# Side-chain replacements in a minibinder against thioredoxin

The target was thioredoxin from Natronomonas: MSVTLKDFYADWCGPCKTQDPILEELAEDYPDVEFDKVDVDSEQDVANEYQVRSLPTLIVENDQGVVERFVGVTQRDDLETALGDAGA

The starting design was a 94-residue minibinder: GSKKYSKEEAKEIFMKAAEEVAEEQGEDPKFYEKIADRIEEVVNKLSEEKLNELIDKAKKEIAKEEGVEEIDEDFLQFPFMILRTIMSYIKQNQ

Here is the predicted structure of the unmutated complex.
């Protein structure tokens, strides 16, 4: 099962900077998960596809689709639960 | 419709969108002020025609995402997409 965590961000999003270190530390413990940073200014089509309208938005998905969506700064414990639910 | 905005109206549209998004995201007031100053600087330098092109770009994208052919003044209810339009322009041109 391929698991991806998409991190939708922008340079004009202050709370996104708070989210960054949480994701960086999480990624060290989940080497098989793809951590995909999506700049909503540069990848507008992707942001629109996932209907992103607030930042940060984090999406955990696998081969079967979206497992969980989080809006706002999200702590490690909630992300780990979603990653486990996705098959990580 | 095809309303054209004065320069003052266009400035208010982008500045209000920035304020609304900052409130929704819980933005640090000092970081918001920096973003707002950047928007104001760019808006003051752009022609009324260019500002309306940016507004039309935002309206077209909102209409597409909402599944309609056109959007009228209701586009003002989508501050995230309005803000992204001006910030994307700033990033690509400065």

The site comprised the target's W12–C13–G14–P15 segment, a loop from V52 to L55, and a largely polar stretch from D39 to N48. The binder met the first with helix 2 and a nearby loop, the second with helices 1 and 3, and all three with helix 5. All structures and outcomes here came from computational prediction, not from an assay. Each variant was compared with the parent sequence, the best design up to that point.

## Helices 5 and 3 across the site

F80Y/R84T greatly reduced predicted binding. In helix 5, F80 had packed against the target's W12 and V52–L55, whereas Y80 reached only R53. The short T84 hydrogen-bonded to target Q44 but lacked the arginine's contacts with V40 and N48, and the binder's S88 lost both its hydrogen bonds.

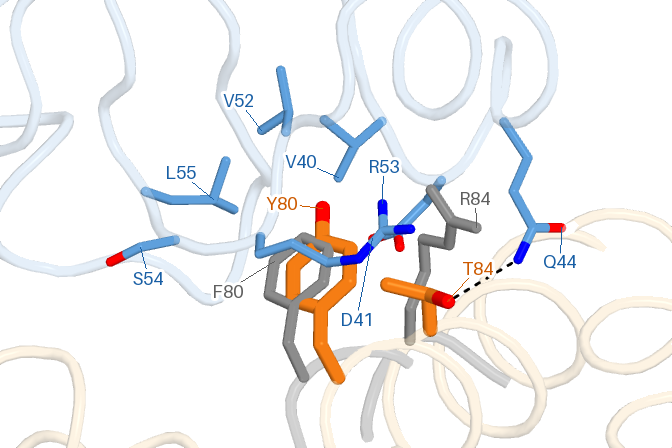
F80Y/R84T near target V40, Q44 and V52–L55, with old side chains gray, new ones orange and target residues blue. The close-ups each come from a single predicted structure, whose polar contacts are dashed; the text follows the consensus of the predictions, so the two can differ.

E65V ranked higher and became the parent sequence. This helix 3 position gave up a salt bridge with target R53 and packed against N48 instead. The binder's E66 also paired with R53, so the lost bridge may have been redundant.

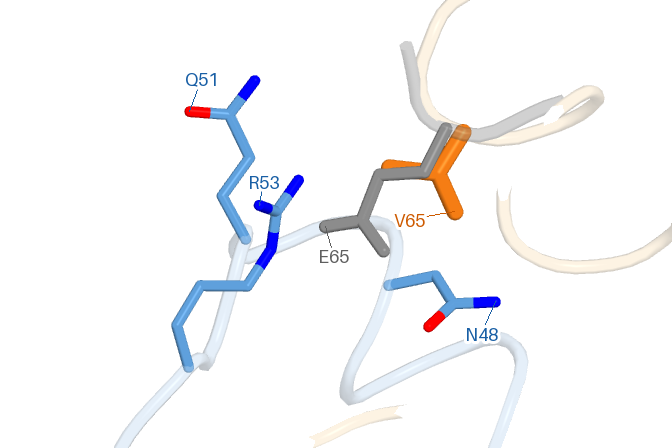
E65V beside target N48, Q51 and R53.

Q25S/F80W/M87H came out far behind. S25 touched target P15 but lost the glutamine's hydrogen bond to the L55 backbone. The bulkier W80 lost the target's V40, V52 and R53, while H87 kept the methionine's contact with W12.

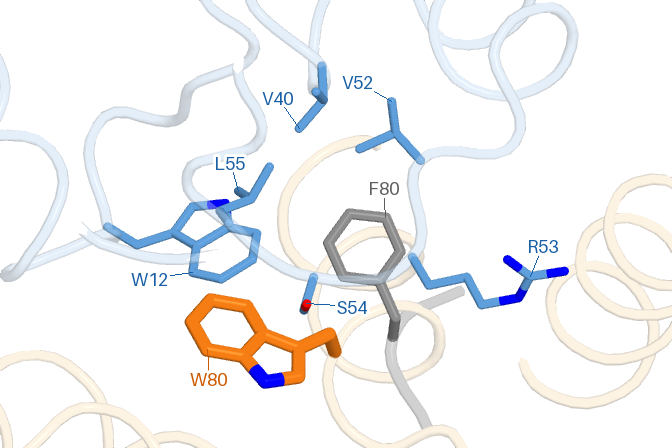
F80W among target W12, V40 and V52–L55.

F31R/F80K/R84Y also ranked far lower. The prediction could not place this binder reliably, so its contacts were unknown. Two phenylalanines that had packed on target W12 became charged residues, plausibly a poor match for its ring.

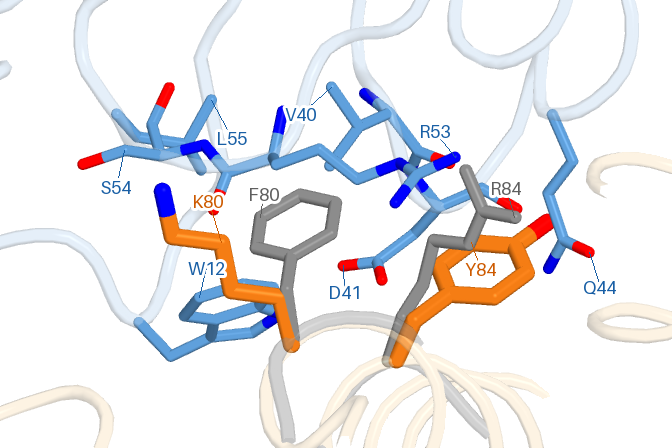
R84Y and F80K, laid onto the parent's pose, near target W12, Q44 and R53.

## Around target W12 and L55

E27Q left predicted binding essentially unchanged and was not kept. The glutamate in this binder loop had packed on target C13 and P15 and hydrogen-bonded to the G14 backbone. Glutamine bonded to the W12 backbone instead, apparently an even exchange.

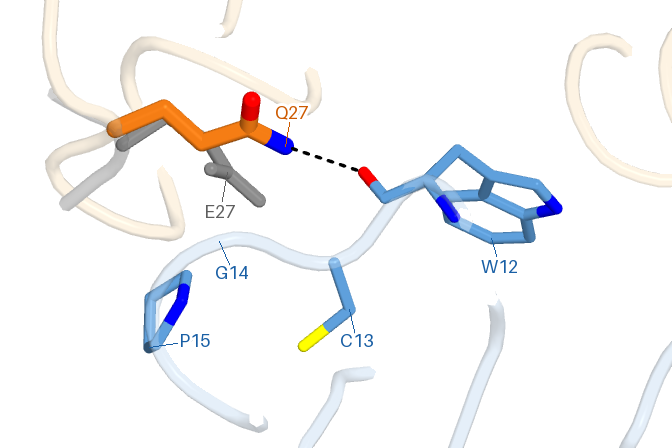
E27Q beside target W12–P15.

Q25M/F78H ranked lower. In helix 1, M25 spread over the target's W12, C13, P15 and L55, but could not form the hydrogen bond to L55. H78 lost the phenylalanine's marginal contact with target R53.

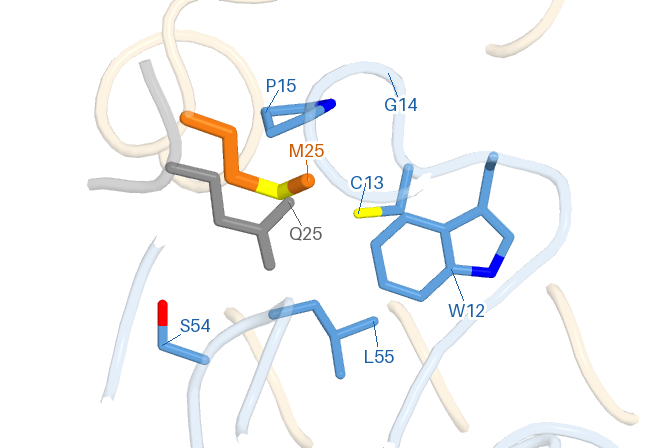
Q25M near target W12, C13, P15 and L55.

With F80I alone, predicted binding fell sharply. Phenylalanine had bridged the target's W12, V40 and V52–L55, while isoleucine reached only S54, and the binder's Q25 also lost hold of L55. Hydrophobicity was evidently insufficient, and the ring's reach and flat shape probably mattered.

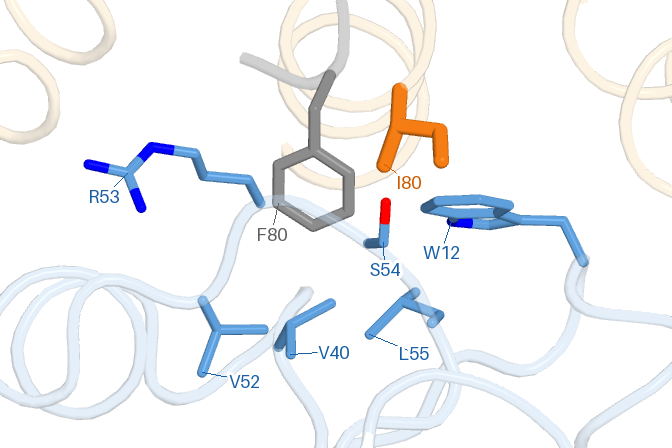
F80I among target W12, V40 and V52–L55.

V21I/I35K/R84V came out far behind. I21 still only grazed target W12, and K35 still packed on it, though now bringing a charge near the ring. V84 retained contact with target V40 and Q44 but could not hydrogen-bond to N48. The binder's E27 also lost its bond to target G14.

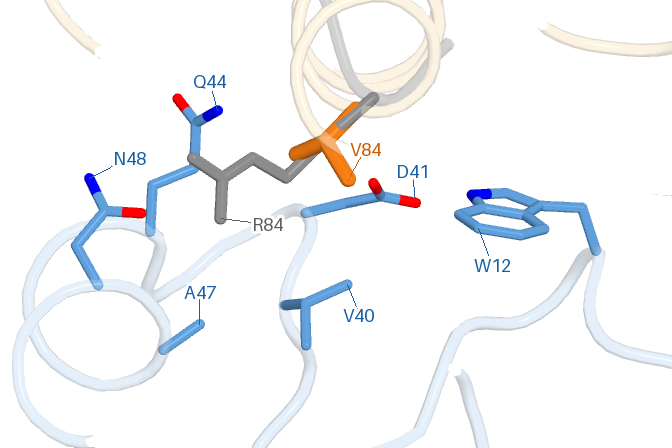
R84V facing target V40, Q44 and N48.

## Target R53 and its neighbours

Predicted binding was reduced by F78W/F80Y. W78 packed more fully on target R53, and this time Y80 kept all the phenylalanine's partners except V40. However, the binder's Q25 stopped packing on target L55. Tyrosine could thus occupy the site, although neither variant containing it matched its parent.

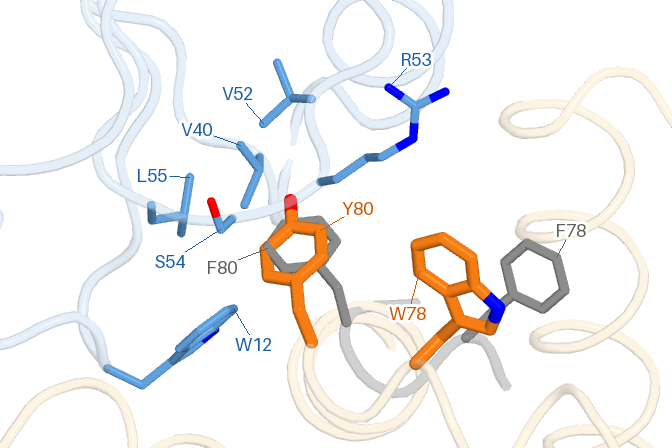
F80Y and F78W near target W12 and V52–L55.

I35L/V65H/E66D ranked far lower. L35 drew back from target W12, and H65 left N48 to pack on Q51 and hydrogen-bond to R53. D66, one carbon shorter than glutamate, lost the remaining salt bridge to R53, which the histidine's bond may not have replaced adequately.

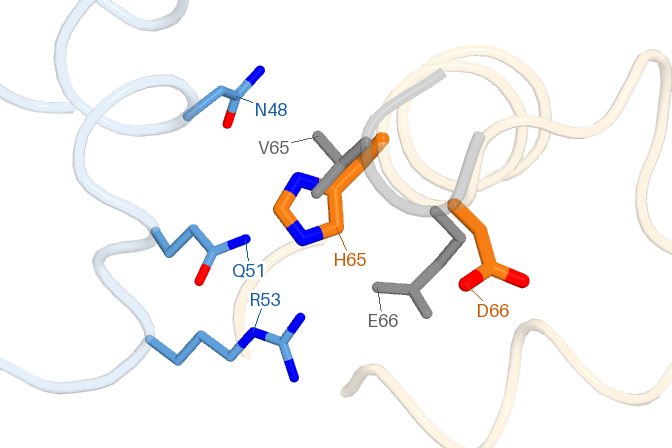
V65H and E66D near target N48, Q51 and R53.

E27L/K64L/F80L greatly reduced predicted binding. L27 had no polar group to bond with the target's G14 backbone, and position 64 remained peripheral. L80 kept the target's W12, S54 and L55 but lost V40, V52 and R53, again covering less than phenylalanine.

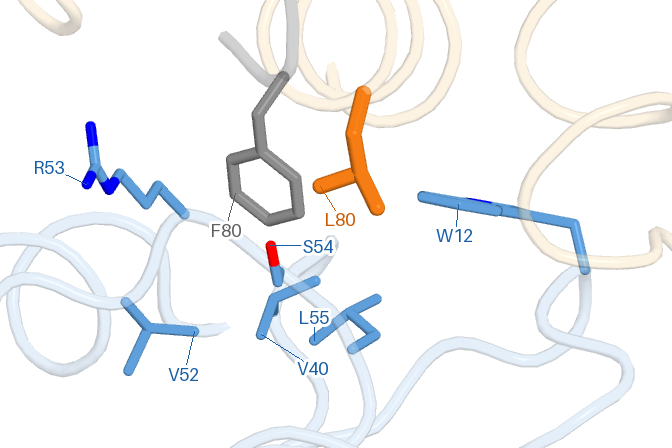
F80L among target W12, V40 and V52–L55.

## Helix 1 and the adjoining loop

Q25M on its own ranked lower. Methionine added packing on target W12 and C13 but gave up the L55 backbone hydrogen bond, and the binder's E27 lost its contact with C13.

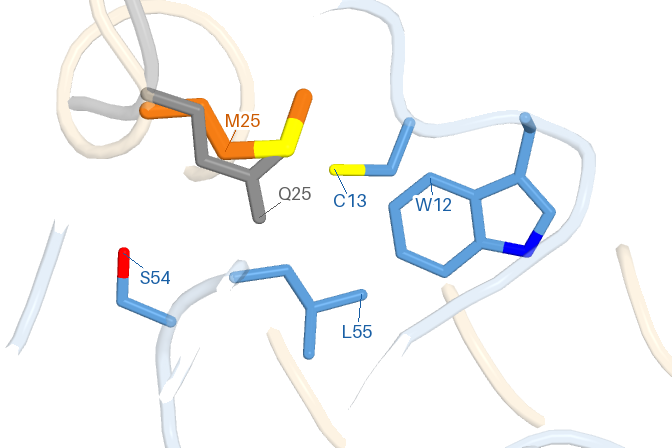
Q25M near target W12, C13 and L55.

Q25M/E27Q improved predicted binding and became the parent sequence. M25 packed on target W12 and C13, while Q27 hydrogen-bonded to the backbones of both W12 and G14. Neither replacement had helped alone. Glutamine's amide can donate as well as accept hydrogen bonds, and its second bond may have compensated for the one lost at position 25.

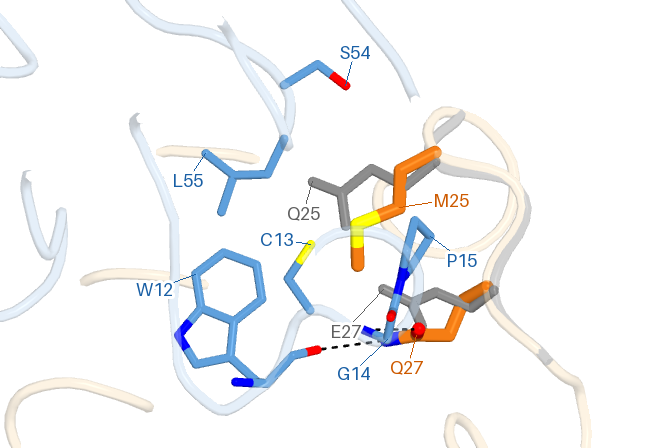
Q25M/E27Q beside target W12–P15 and L55.

M25F/F31L/E66R came out far behind. F25 reached the target's W12, P15, S54 and L55, but the binder's Q27 lost both backbone bonds. L31 lost the ring's packing on target W12. R66 lost the salt bridge, as expected when an acid facing target R53 becomes positive.

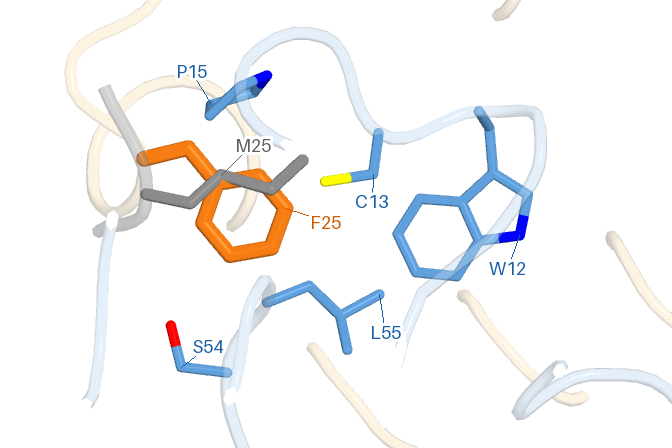
M25F near target W12, P15, S54 and L55.

## Helix 5 and the flanking positions

With M25Q/Q27E/M81F, predicted binding was about the same, and the parent sequence stayed. The two reversions restored the earlier contacts with target L55 and C13–P15. F81 packed on target R53, which methionine had only brushed. Since undoing a favorable pair cost nothing overall, F81 may have made up the difference.

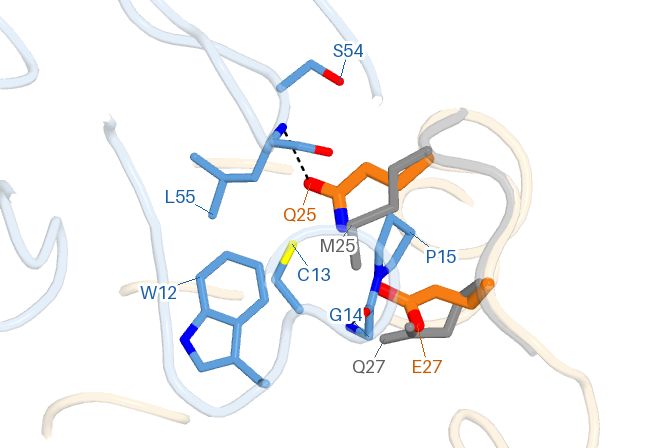
M25Q and Q27E beside target W12–P15 and L55.

I71V/F78H ranked level with the parent sequence and was set aside. Binder position 71 made no lasting contact before or after, and position 78 lost only a glancing one with target R53. Both loop positions appeared to contribute little directly.

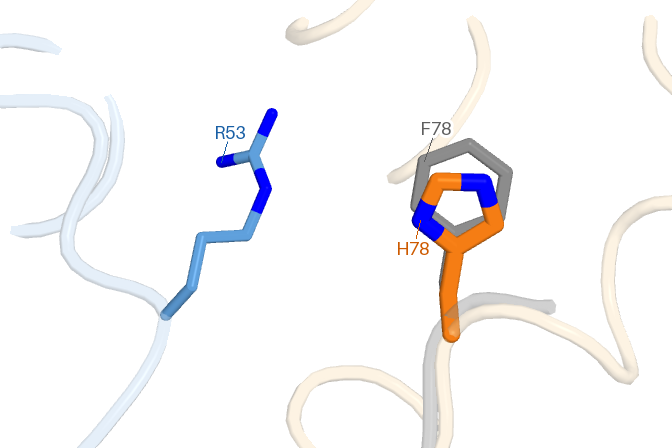
F78H near target R53.

M25I/F78H/M81F came out ahead and became the parent sequence. I25 packed on target C13 and P15, the binder's V21 settled against W12, and H78 remained marginal. F81 again packed on target R53, a pairing that suits an aromatic ring and arginine's flat, charged end. The gain could not be assigned to any one replacement.

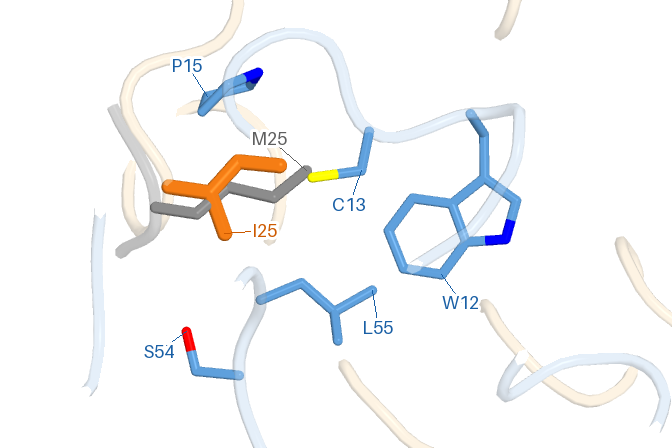
M25I near target W12, C13 and P15.

E66D/F81R/R84Q greatly reduced predicted binding. Here D66 kept the salt bridge to target R53, so aspartate did not always break it. R81 traded packing on R53 for hydrogen bonds to target N48 and the V52 backbone. Q84 packed on target Q44 and bonded to the V40 backbone, but lost N48. The new polar contacts apparently did not repay those lost.

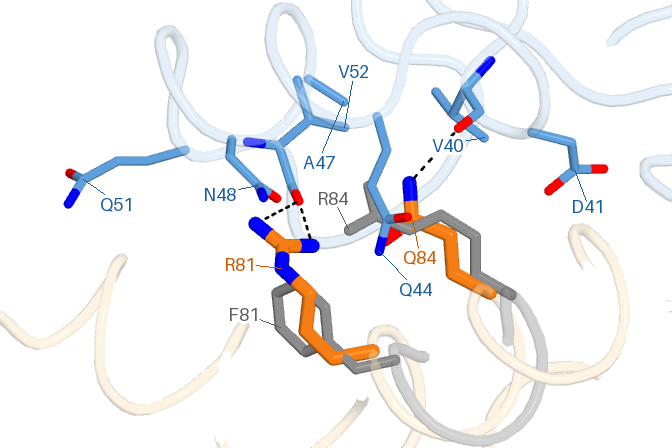
R84Q and F81R near target V40, Q44, N48 and V52.

## What the target wants from a binder

The best design carried Q25I/E27Q/E65V/F78H/M81F and ranked far above the start, with a confidently predicted interface: GSKKYSKEEAKEIFMKAAEEVAEEIGQDPKFYEKIADRIEEVVNKLSEEKLNELIDKAKKEIAKVEGVEEIDEDFLQHPFFILRTIMSYIKQNQ

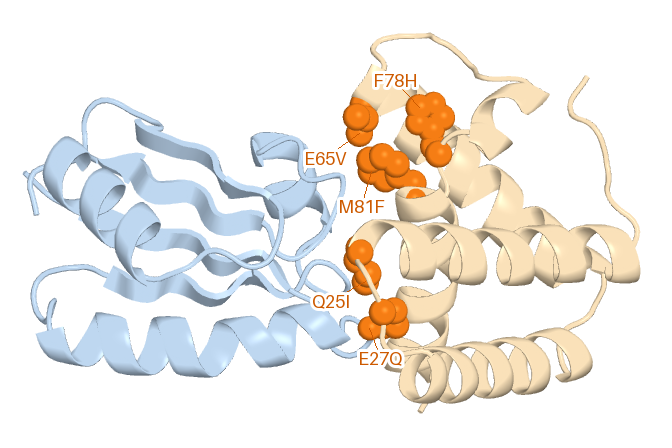
The final complex, with the target pale blue, the binder pale orange and side chains that differ from the start as orange spheres.

The predictions favored phenylalanine at binder position 80, spanning the target's W12 and V52–L55. Every variant that replaced it fell behind, although only isoleucine was tested alone. They also favored a largely nonpolar surround for target W12, supplied by V21, F31, I35, L83 and M87. Beside it, a nonpolar side chain at 25 did well when paired with Q27, which bonded to the target backbone.

Around target R53, the preferred arrangement was a glutamate at 66 and an aromatic ring at 81, with valine at 65 resting on target N48. Toward the polar stretch, the long R84 packed on target V40 and Q44 and bonded to N48. Variants lacking it all ranked far lower, though each carried other replacements. The binder's E61, S88 and K91 added polar contacts there but were never varied.

The predictions argued against aliphatic, charged or larger residues at 80 and, less directly, against shortening R84, removing the ring at 31, placing positive charge at 66 or 81, and giving up the backbone hydrogen bonds at 25 or 27 without compensation.